# Antibody variants against the U-box domain of Arabidopsis U-box protein 54

The target is the U-box domain of Arabidopsis thaliana U-box domain-containing protein 54: PRLEDFKCPISMEIMRDPHVAADGFTYEAEEFRKWLRSGGRTSPKTNKPLENHNLVPNHTLRIIIKDWLEKNPNY

The starting binder is an antibody Fv: VH: QVQLVQSGAEVKKPGSSVKVSCKASGGTSSNLEISWVRQAPGQGLEYLGEVDTAIDYINYNKKFKGRVTITADKSTSTAYMELSSLRSEDTAVYYCARWDTGDSDYDPPGVYWGQGTMVTVSS VL: DVVMTQSPLSLPVTLGQPASISCRSSQSLQDPHGFNYLNWFQQRPGQSPRRLIYKASDRASGVPDRFSGSGSGTDFTLKISRVEAEDVGVYYCMQITSSEDTFGQGTKLEIK

Computed backbone of the complex, before any changes:
């Protein structure tokens, strides 16, 4: 996996709590909720409608990112 | 119609704690996204922290150094904010604000405020 | 911390005249997709705040069209095209881009 795959599409920062949205893309959970809170209603990635606003934890990616950060402590 | 009702005014001595409740009603979501904000007399608004039950997230303003504890009970639609080790400068009106992010792109965004809870800290 | 700076802090206005309030942030509030995380709130005397504008320029439900928001990045403006008596109060800008929400100092609007 590339480092860019670890970054939230909204914040462009490495995700600590990645969650999958209804558009099939993974975001930092807090950033996606702030997107909605601020009036965002379409996919941040595609600008297409979102079927719902539910988020599901991406446990696999969270583990991969956490392991990478432990191996790269100065990043 | 979303409503937030906060617990009543409190008079407290320095060094004690206060716990303010915020009961939400009239929303469509079982999740609670509640921010806590205070306003000292004649002063502006100051963020204390927030809870978001949809993602099990709690955040605190670091200025308070662990004196703030925020919890939420989805079954009663109530959020709580507890401020410990009270000082005279903690005298303020404490507000809860509920963010209504909706369930889909058809739901307009909203934010609704409680009526405020006056907390007076004096000896 | 993102610092929000409002000007003016006190704004006396003649009824029926326009009013303009500036808000500047120490960091950009715009995400890579052009979305601005800036809200405007109104607090009438003795009342709780209410949101007027979200997304820098969108009016919240029930807000009269004499209120408009504009700007992007670090510089934002709230305008009232014709001030009415009920517009008296304190206006706050607020950002929600980081882990801690922050407010401007407030602008007190008064009828002179």
């Amino acid at each position: 996996p590339r480092l860019e795959d670890f970054k939230c599409p909204i914040s462009m920062e490495i995700m600590r709590d990645p969650h999958v949205a209804a558009d099939g893309f993974t975001y930092e959970a807090e950033e996606f909720r702030k997107w909605l809170r601020s009036g965002g209603r379409t996919s941040p990635k595609t600008n297409k409608p979102l079927e719902n606003h539910n988020l599901v934890p991406n446990h696999t990616l969270r583990i991969i990112i956490k392991d990478w950060l432990e191996k790269n402590p100065n990043y | 119609q979303v409503q937030l009702v906060q617990s009543g005014a409190e008079v407290k001595k320095p060094g004690s704690s206060v716990k303010v409740s915020c009961k939400a009603s009239g929303g469509t979501s079982s999740n609670l996204e509640i921010s806590w904000v205070r306003q000292a007399p004649g002063q502006g608004l100051e963020y204390l922290g927030e809870v978001d039950t949809a993602i099990d997230y709690i955040n605190y303003n670091k200025k308070f150094k662990g004196r703030v504890t925020i919890t939420a009970d989805k079954s009663t639609s109530t959020a709580y904010m507890e401020l410990s080790s009270l000082r005279s400068e903690d005298t303020a009106v404490y507000y809860c604000a509920r963010w209504d992010t909706g369930d889909s792109d058809y739901d307009p965004p909203g934010v609704y405020w409680g009526q405020g809870t006056m907390v007076t800290v004096s000896s | 911390d993102v610092v929000m700076t409002q000007s003016p802090l006190s704004l006396p206005v003649t009824l029926g005249q326009p009013a303009s309030i500036s808000c500047r942030s120490s960091q950009s509030l715009q995400d890579p997709h052009g979305f601005n995380y800036l809200n405007w709130f109104q607090q009438r005397p003795g009342q709780s705040p209410r949101r007027l504008i979200y997304k820098a320029s969108d009016r919240a439900s029930g807000v009269p069209d004499r209120f408009s928001g504009s700007g992007s990045g670090t510089d934002f403006t709230l305008k009232i095209s014709r001030v009415e008596a009920e517009d008296v109060g304190v206006y706050y800008c607020m950002q929600i881009t980081s882990s801690e929400d922050t407010f401007g100092q407030g602008t007190k609007l008064e009828i002179k």

The site centres on a target helix bearing Glu30, Arg33, Lys34, Trp35, Arg37 and Ser38, and on the following loop, from Gly39 to His53. Antibody residues are marked VH or VL and numbered sequentially along each chain. All structures and binding effects here come from computation, not experiment. Each variant is compared with the incumbent, the best design so far.

1. What happens with methionine in place of VL Tyr37, a CDR-L1 residue resting against target Trp35 and Ser38? Predicted binding hardly changes, and the start remains the incumbent. Methionine touches target Lys34 and Ser38, so its packing may roughly replace that of the ring.

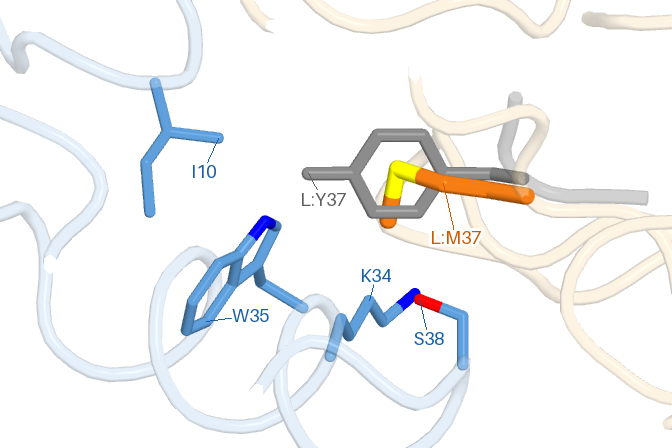
Methionine (orange) in place of VL Tyr37 (gray), with target Ile10, Lys34, Trp35 and Ser38 (blue). Throughout, dashed lines are the polar contacts of just the one model drawn; the text counts only contacts that most of the models share.

2. In CDR-H2, VH Asp52 forms a salt bridge with target Arg33. What does histidine do in its place? The modelled interaction gets weaker. Histidine finds no lasting partner, and although VH Ile55 now reaches target His19, that apparently cannot repay the lost charge pair.

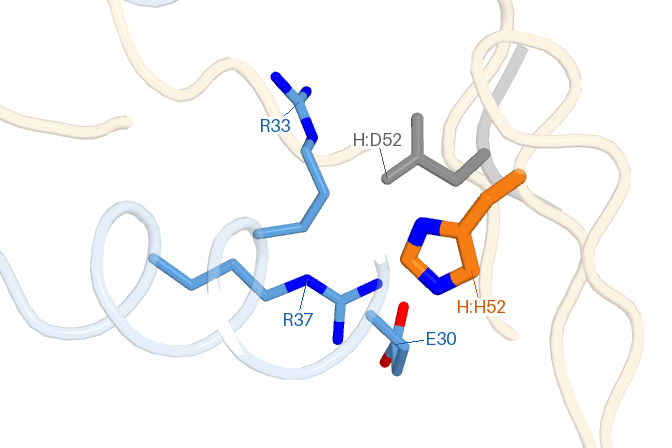
Histidine in place of VH Asp52, with target Glu30, Arg33 and Arg37.

3. How about aspartate in place of VH Trp99, which lies against target Arg37 from CDR-H3? This substitution is expected to reduce affinity. Aspartate does form a salt bridge with target Arg37 and a backbone hydrogen bond to Arg41. But neighbouring contacts shift: target Arg33 gains VH Asp100 as a partner while losing VH Glu33 and VH Thr101. The large ring may support an arrangement worth more than the new bonds.

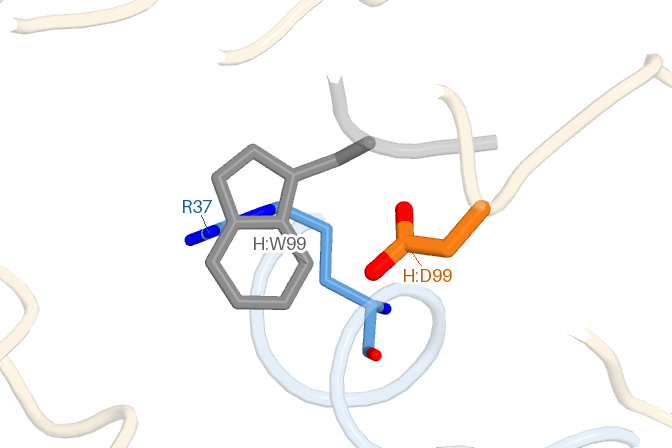
Aspartate in place of VH Trp99, with target Arg37.

4. What follows from tyrosine in place of VH Asp52, the salt-bridge partner of target Arg33? It is predicted to destabilize the complex severely. No reliable bound arrangement emerges, so new contacts cannot be described. As with histidine, losing the negative charge is a likely cost, perhaps compounded by a larger ring.

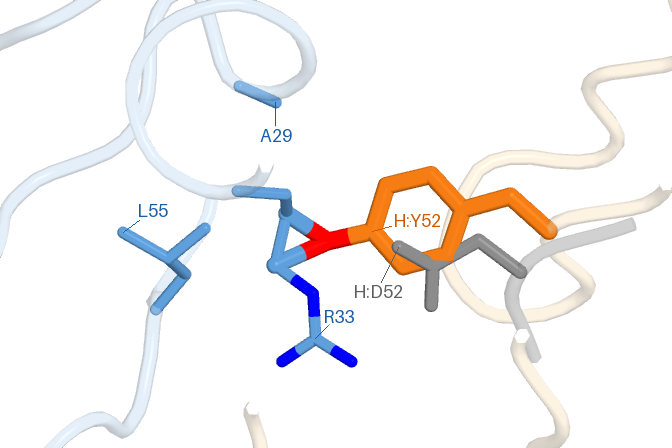
Tyrosine in place of VH Asp52, with target Ala29, Arg33 and Leu55.

5. VL Phe35 in CDR-L1 covers target Trp35, Ser38, Gly39 and Gly40, where the helix ends. How does isoleucine fare in its place? The predicted effect is negative. Isoleucine retains only target Trp35, though VL Lys55 picks up target Ser38. A short, branched side chain probably cannot span this surface.

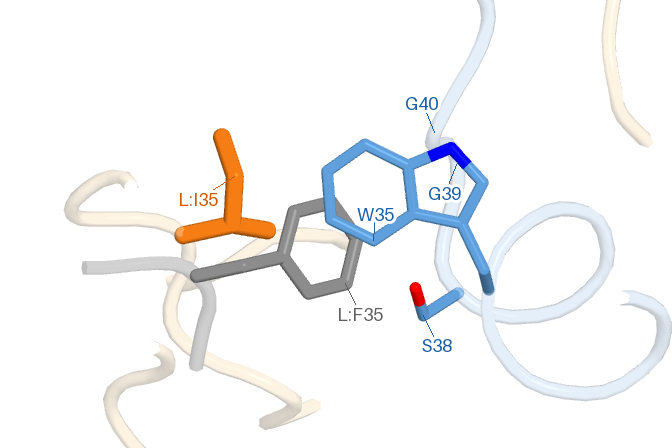
Isoleucine in place of VL Phe35, with target Trp35, Ser38, Gly39 and Gly40.

6. What of isoleucine in place of VL Pro32, a CDR-L1 residue that just grazes target Ile10 and Met12? The predicted effect is neutral, and proline stays. Isoleucine merely brushes target Pro9, suggesting that neither side chain contributes much in this setting.

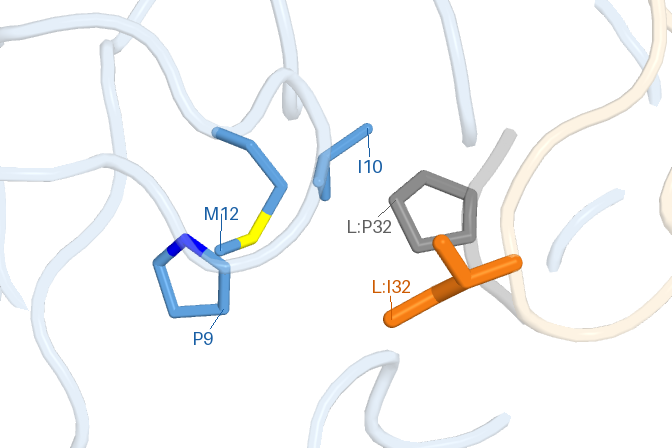
Isoleucine in place of VL Pro32, with target Pro9, Ile10 and Met12.

7. VH Asp105 in CDR-H3 leans on target Arg41 and Pro49. What does proline do in its place? It is predicted to boost binding, and this variant becomes the incumbent. Proline keeps only target Pro49, while VH Glu50 comes near the like-charged target Glu30, so the contacts do not explain the gain. Stiffening the loop or shedding a charge that lacks a salt bridge might.

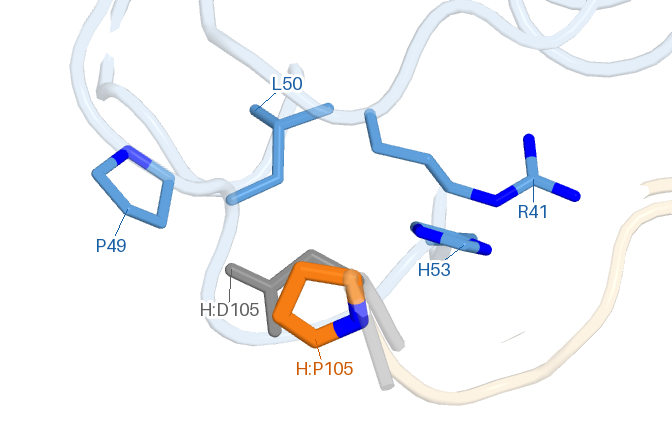
Proline in place of VH Asp105, with target Arg41, Pro49, Leu50 and His53.

8. In this incumbent, VL Phe35 touches target Trp35 and Gly40. What comes of methionine in its place? The modelled interaction gets stronger, and the substitution is carried forward. Methionine lies against target Trp35 and Ser38. Its flexible, unbranched chain may follow the end of the helix better than either a rigid ring or isoleucine.

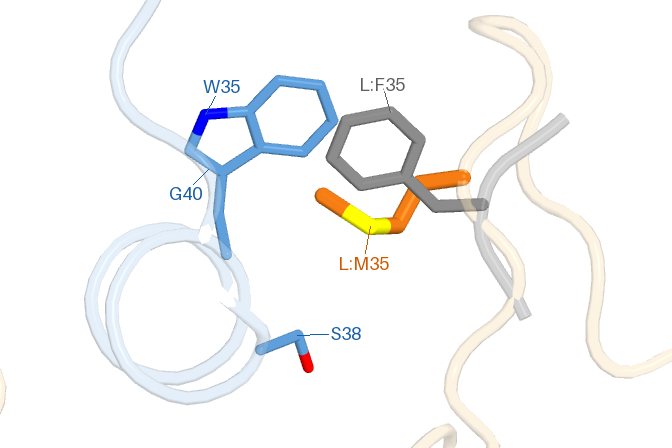
Methionine in place of VL Phe35, with target Trp35, Ser38 and Gly40.

9. And tyrosine in place of VH Pro109, which meets target Gly39 and Arg41 from CDR-H3? This variant is predicted to diminish binding. Tyrosine keeps those contacts, and hydrogen bonds involving backbone appear nearby, but VH Thr101 loses its hydrogen bond to target Arg33. The contacts give no clear explanation; proline may help hold the loop's shape.

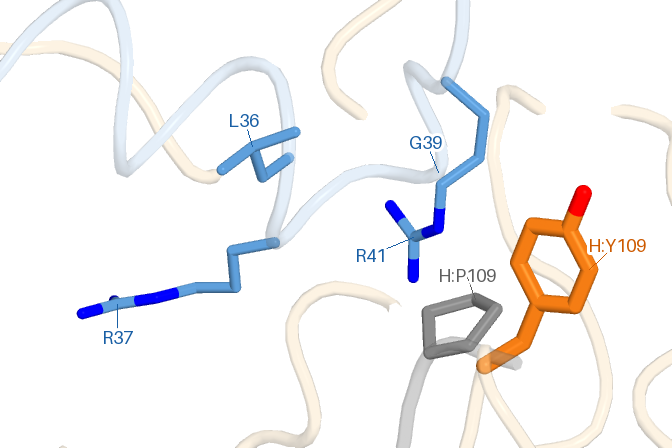
Tyrosine in place of VH Pro109, with target Leu36, Arg37, Gly39 and Arg41.

10. What happens with arginine in place of VH Trp99, the ring against target Arg37? The modelled interaction gets far weaker. The new arginine still touches target Arg37, putting positive charges together, and that target residue loses its salt bridge to VL Asp101 and its packing with VL Ile96. Repulsion probably adds to the cost of removing the ring, already suggested by aspartate.

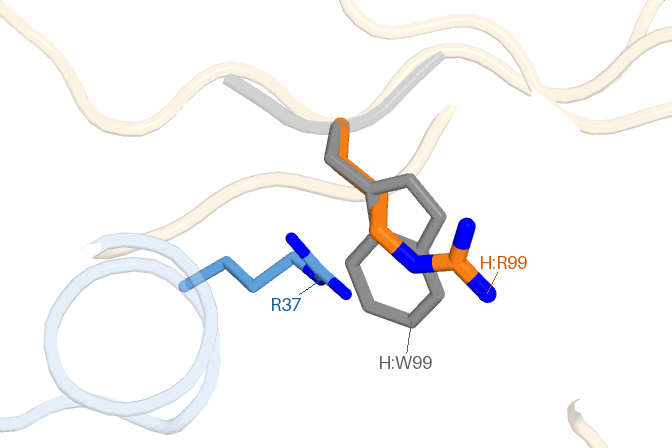
Arginine in place of VH Trp99, with target Arg37.

11. The framework residue VL Tyr54 sits against target Gly39. How does glutamine do in its place? Expected affinity stays about level, and the incumbent stands. Glutamine only skims target Ser38 and Gly39, while VH Pro105 gains contact with target Arg41 and VL Thr97 with target Lys34. The ring's contribution seems small or readily offset.

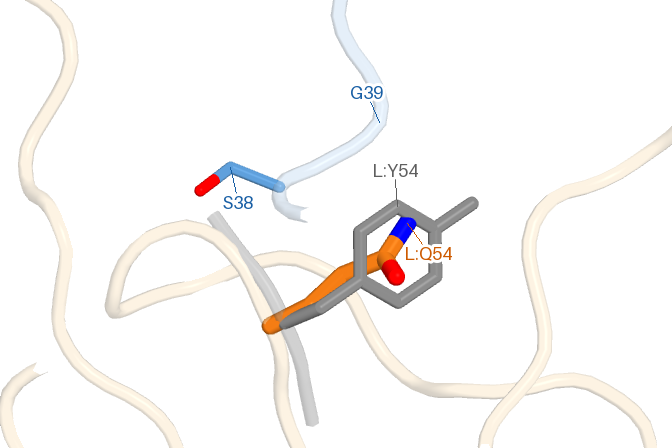
Glutamine in place of VL Tyr54, with target Ser38 and Gly39.

12. What about tryptophan in place of VL Asp31, the CDR-L1 residue resting on target Ile10? The modelled interaction is essentially unchanged, so aspartate stays. Tryptophan also rests on target Ile10, while VL His33 trades target Pro9 and Trp35 for Asn47. Gains and losses around the loop may cancel.

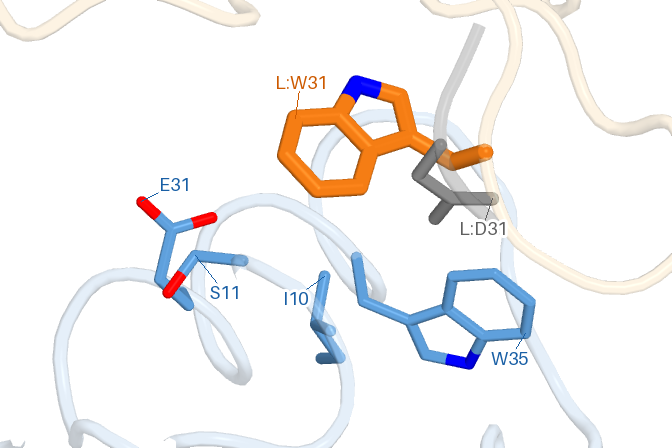
Tryptophan in place of VL Asp31, with target Ile10, Ser11, Glu31 and Trp35.

13. How does glutamate fare in place of VL Asp31, lengthening the acid beside target Ile10? Predicted binding is much the same, and the incumbent holds. Glutamate makes only glancing contact with target Ile10 and Trp35. VL Pro32 reaches target Trp35, and VL His33 exchanges a hydrogen bond to the backbone of target Pro9 for one to Ser43, apparently without net benefit.

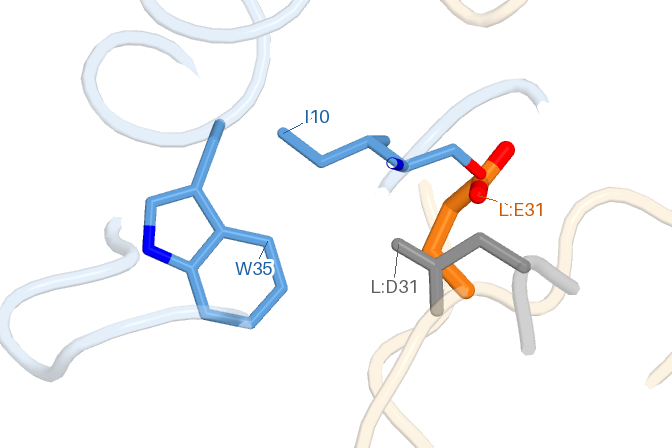
Glutamate in place of VL Asp31, with target Ile10 and Trp35.

14. What does arginine do in place of VL Asp31, reversing the charge beside target Ile10? It is predicted to stabilize the complex, and this variant becomes the incumbent. Arginine itself scarcely reaches the target, but VL Pro32 now settles against target Ile10, Trp35 and Pro44. Some polar contacts go, including the salt bridge from VL Asp101 to target Arg37. The benefit may be indirect, through how CDR-L1 sits; simply removing the acid seems insufficient, since tryptophan does that too.

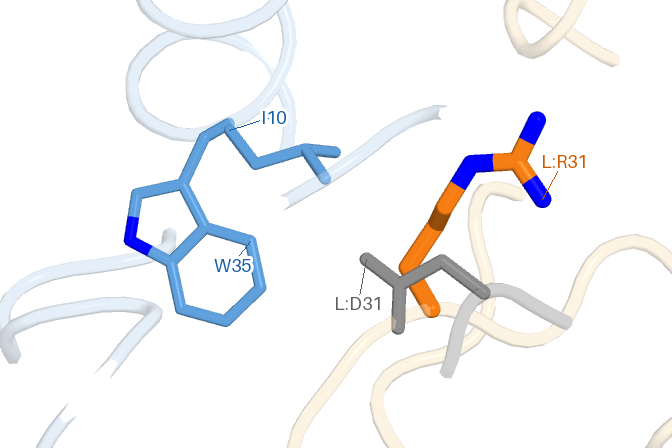
Arginine in place of VL Asp31, with target Ile10 and Trp35.

15. VH Pro105 now touches target Glu51. What follows from serine in its place? Expected affinity barely moves, and proline is kept. Serine contacts target Arg41 and Pro49, as aspartate does in the start. This suggests that the earlier gain owes more to removing aspartate than to proline's rigidity.

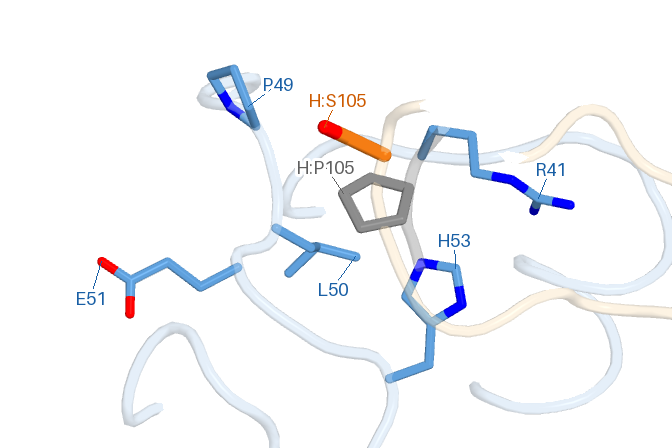
Serine in place of VH Pro105, with target Arg41, Pro49, Leu50, Glu51 and His53.

The best design overall is variant 14, with proline in place of VH Asp105, methionine in place of VL Phe35 and arginine in place of VL Asp31. It is predicted to bind far better than the start, and its interface is modelled with confidence.

Its sequence is: VH: QVQLVQSGAEVKKPGSSVKVSCKASGGTSSNLEISWVRQAPGQGLEYLGEVDTAIDYINYNKKFKGRVTITADKSTSTAYMELSSLRSEDTAVYYCARWDTGDSPYDPPGVYWGQGTMVTVSS VL: DVVMTQSPLSLPVTLGQPASISCRSSQSLQRPHGMNYLNWFQQRPGQSPRRLIYKASDRASGVPDRFSGSGSGTDFTLKISRVEAEDVGVYYCMQITSSEDTFGQGTKLEIK

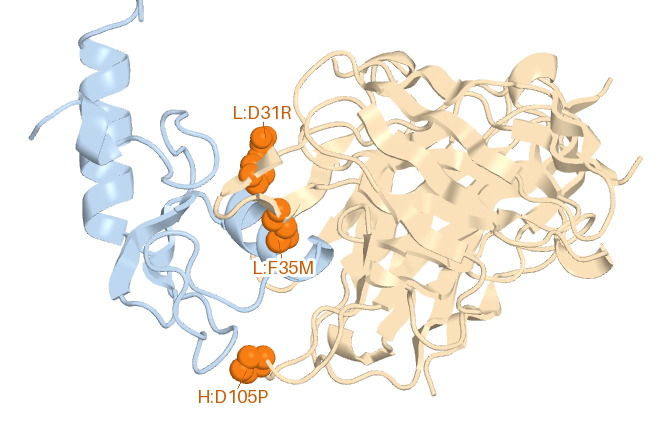
The whole final complex, with the target pale blue, the binder pale orange and side chains that differ from the start as orange spheres.

What, then, does this target want from a binder? At the helix, the predictions favor acids facing target Arg33 and Arg37, supplied by VH Glu33, VH Glu50 and VH Asp52, with the ring of VH Trp99 against target Arg37. Backbone hydrogen bonds tie CDR-H3 to target Arg41 and His53, and CDR-L3 to target Lys34.

Around target Trp35, the predictions favor a flexible hydrophobic side chain, methionine, at VL position 35, and arginine at VL position 31. In CDR-H3 they favor proline or serine at VH position 105 and keeping VH Pro109. VL positions 32, 37 and 54 tolerate the substitutions tried, though VL Pro32 is tested only before it gains its closer contacts. The predictions disfavor rings at VH position 52, either charge at VH position 99, especially a positive one, tyrosine at VH position 109 and isoleucine at VL position 35.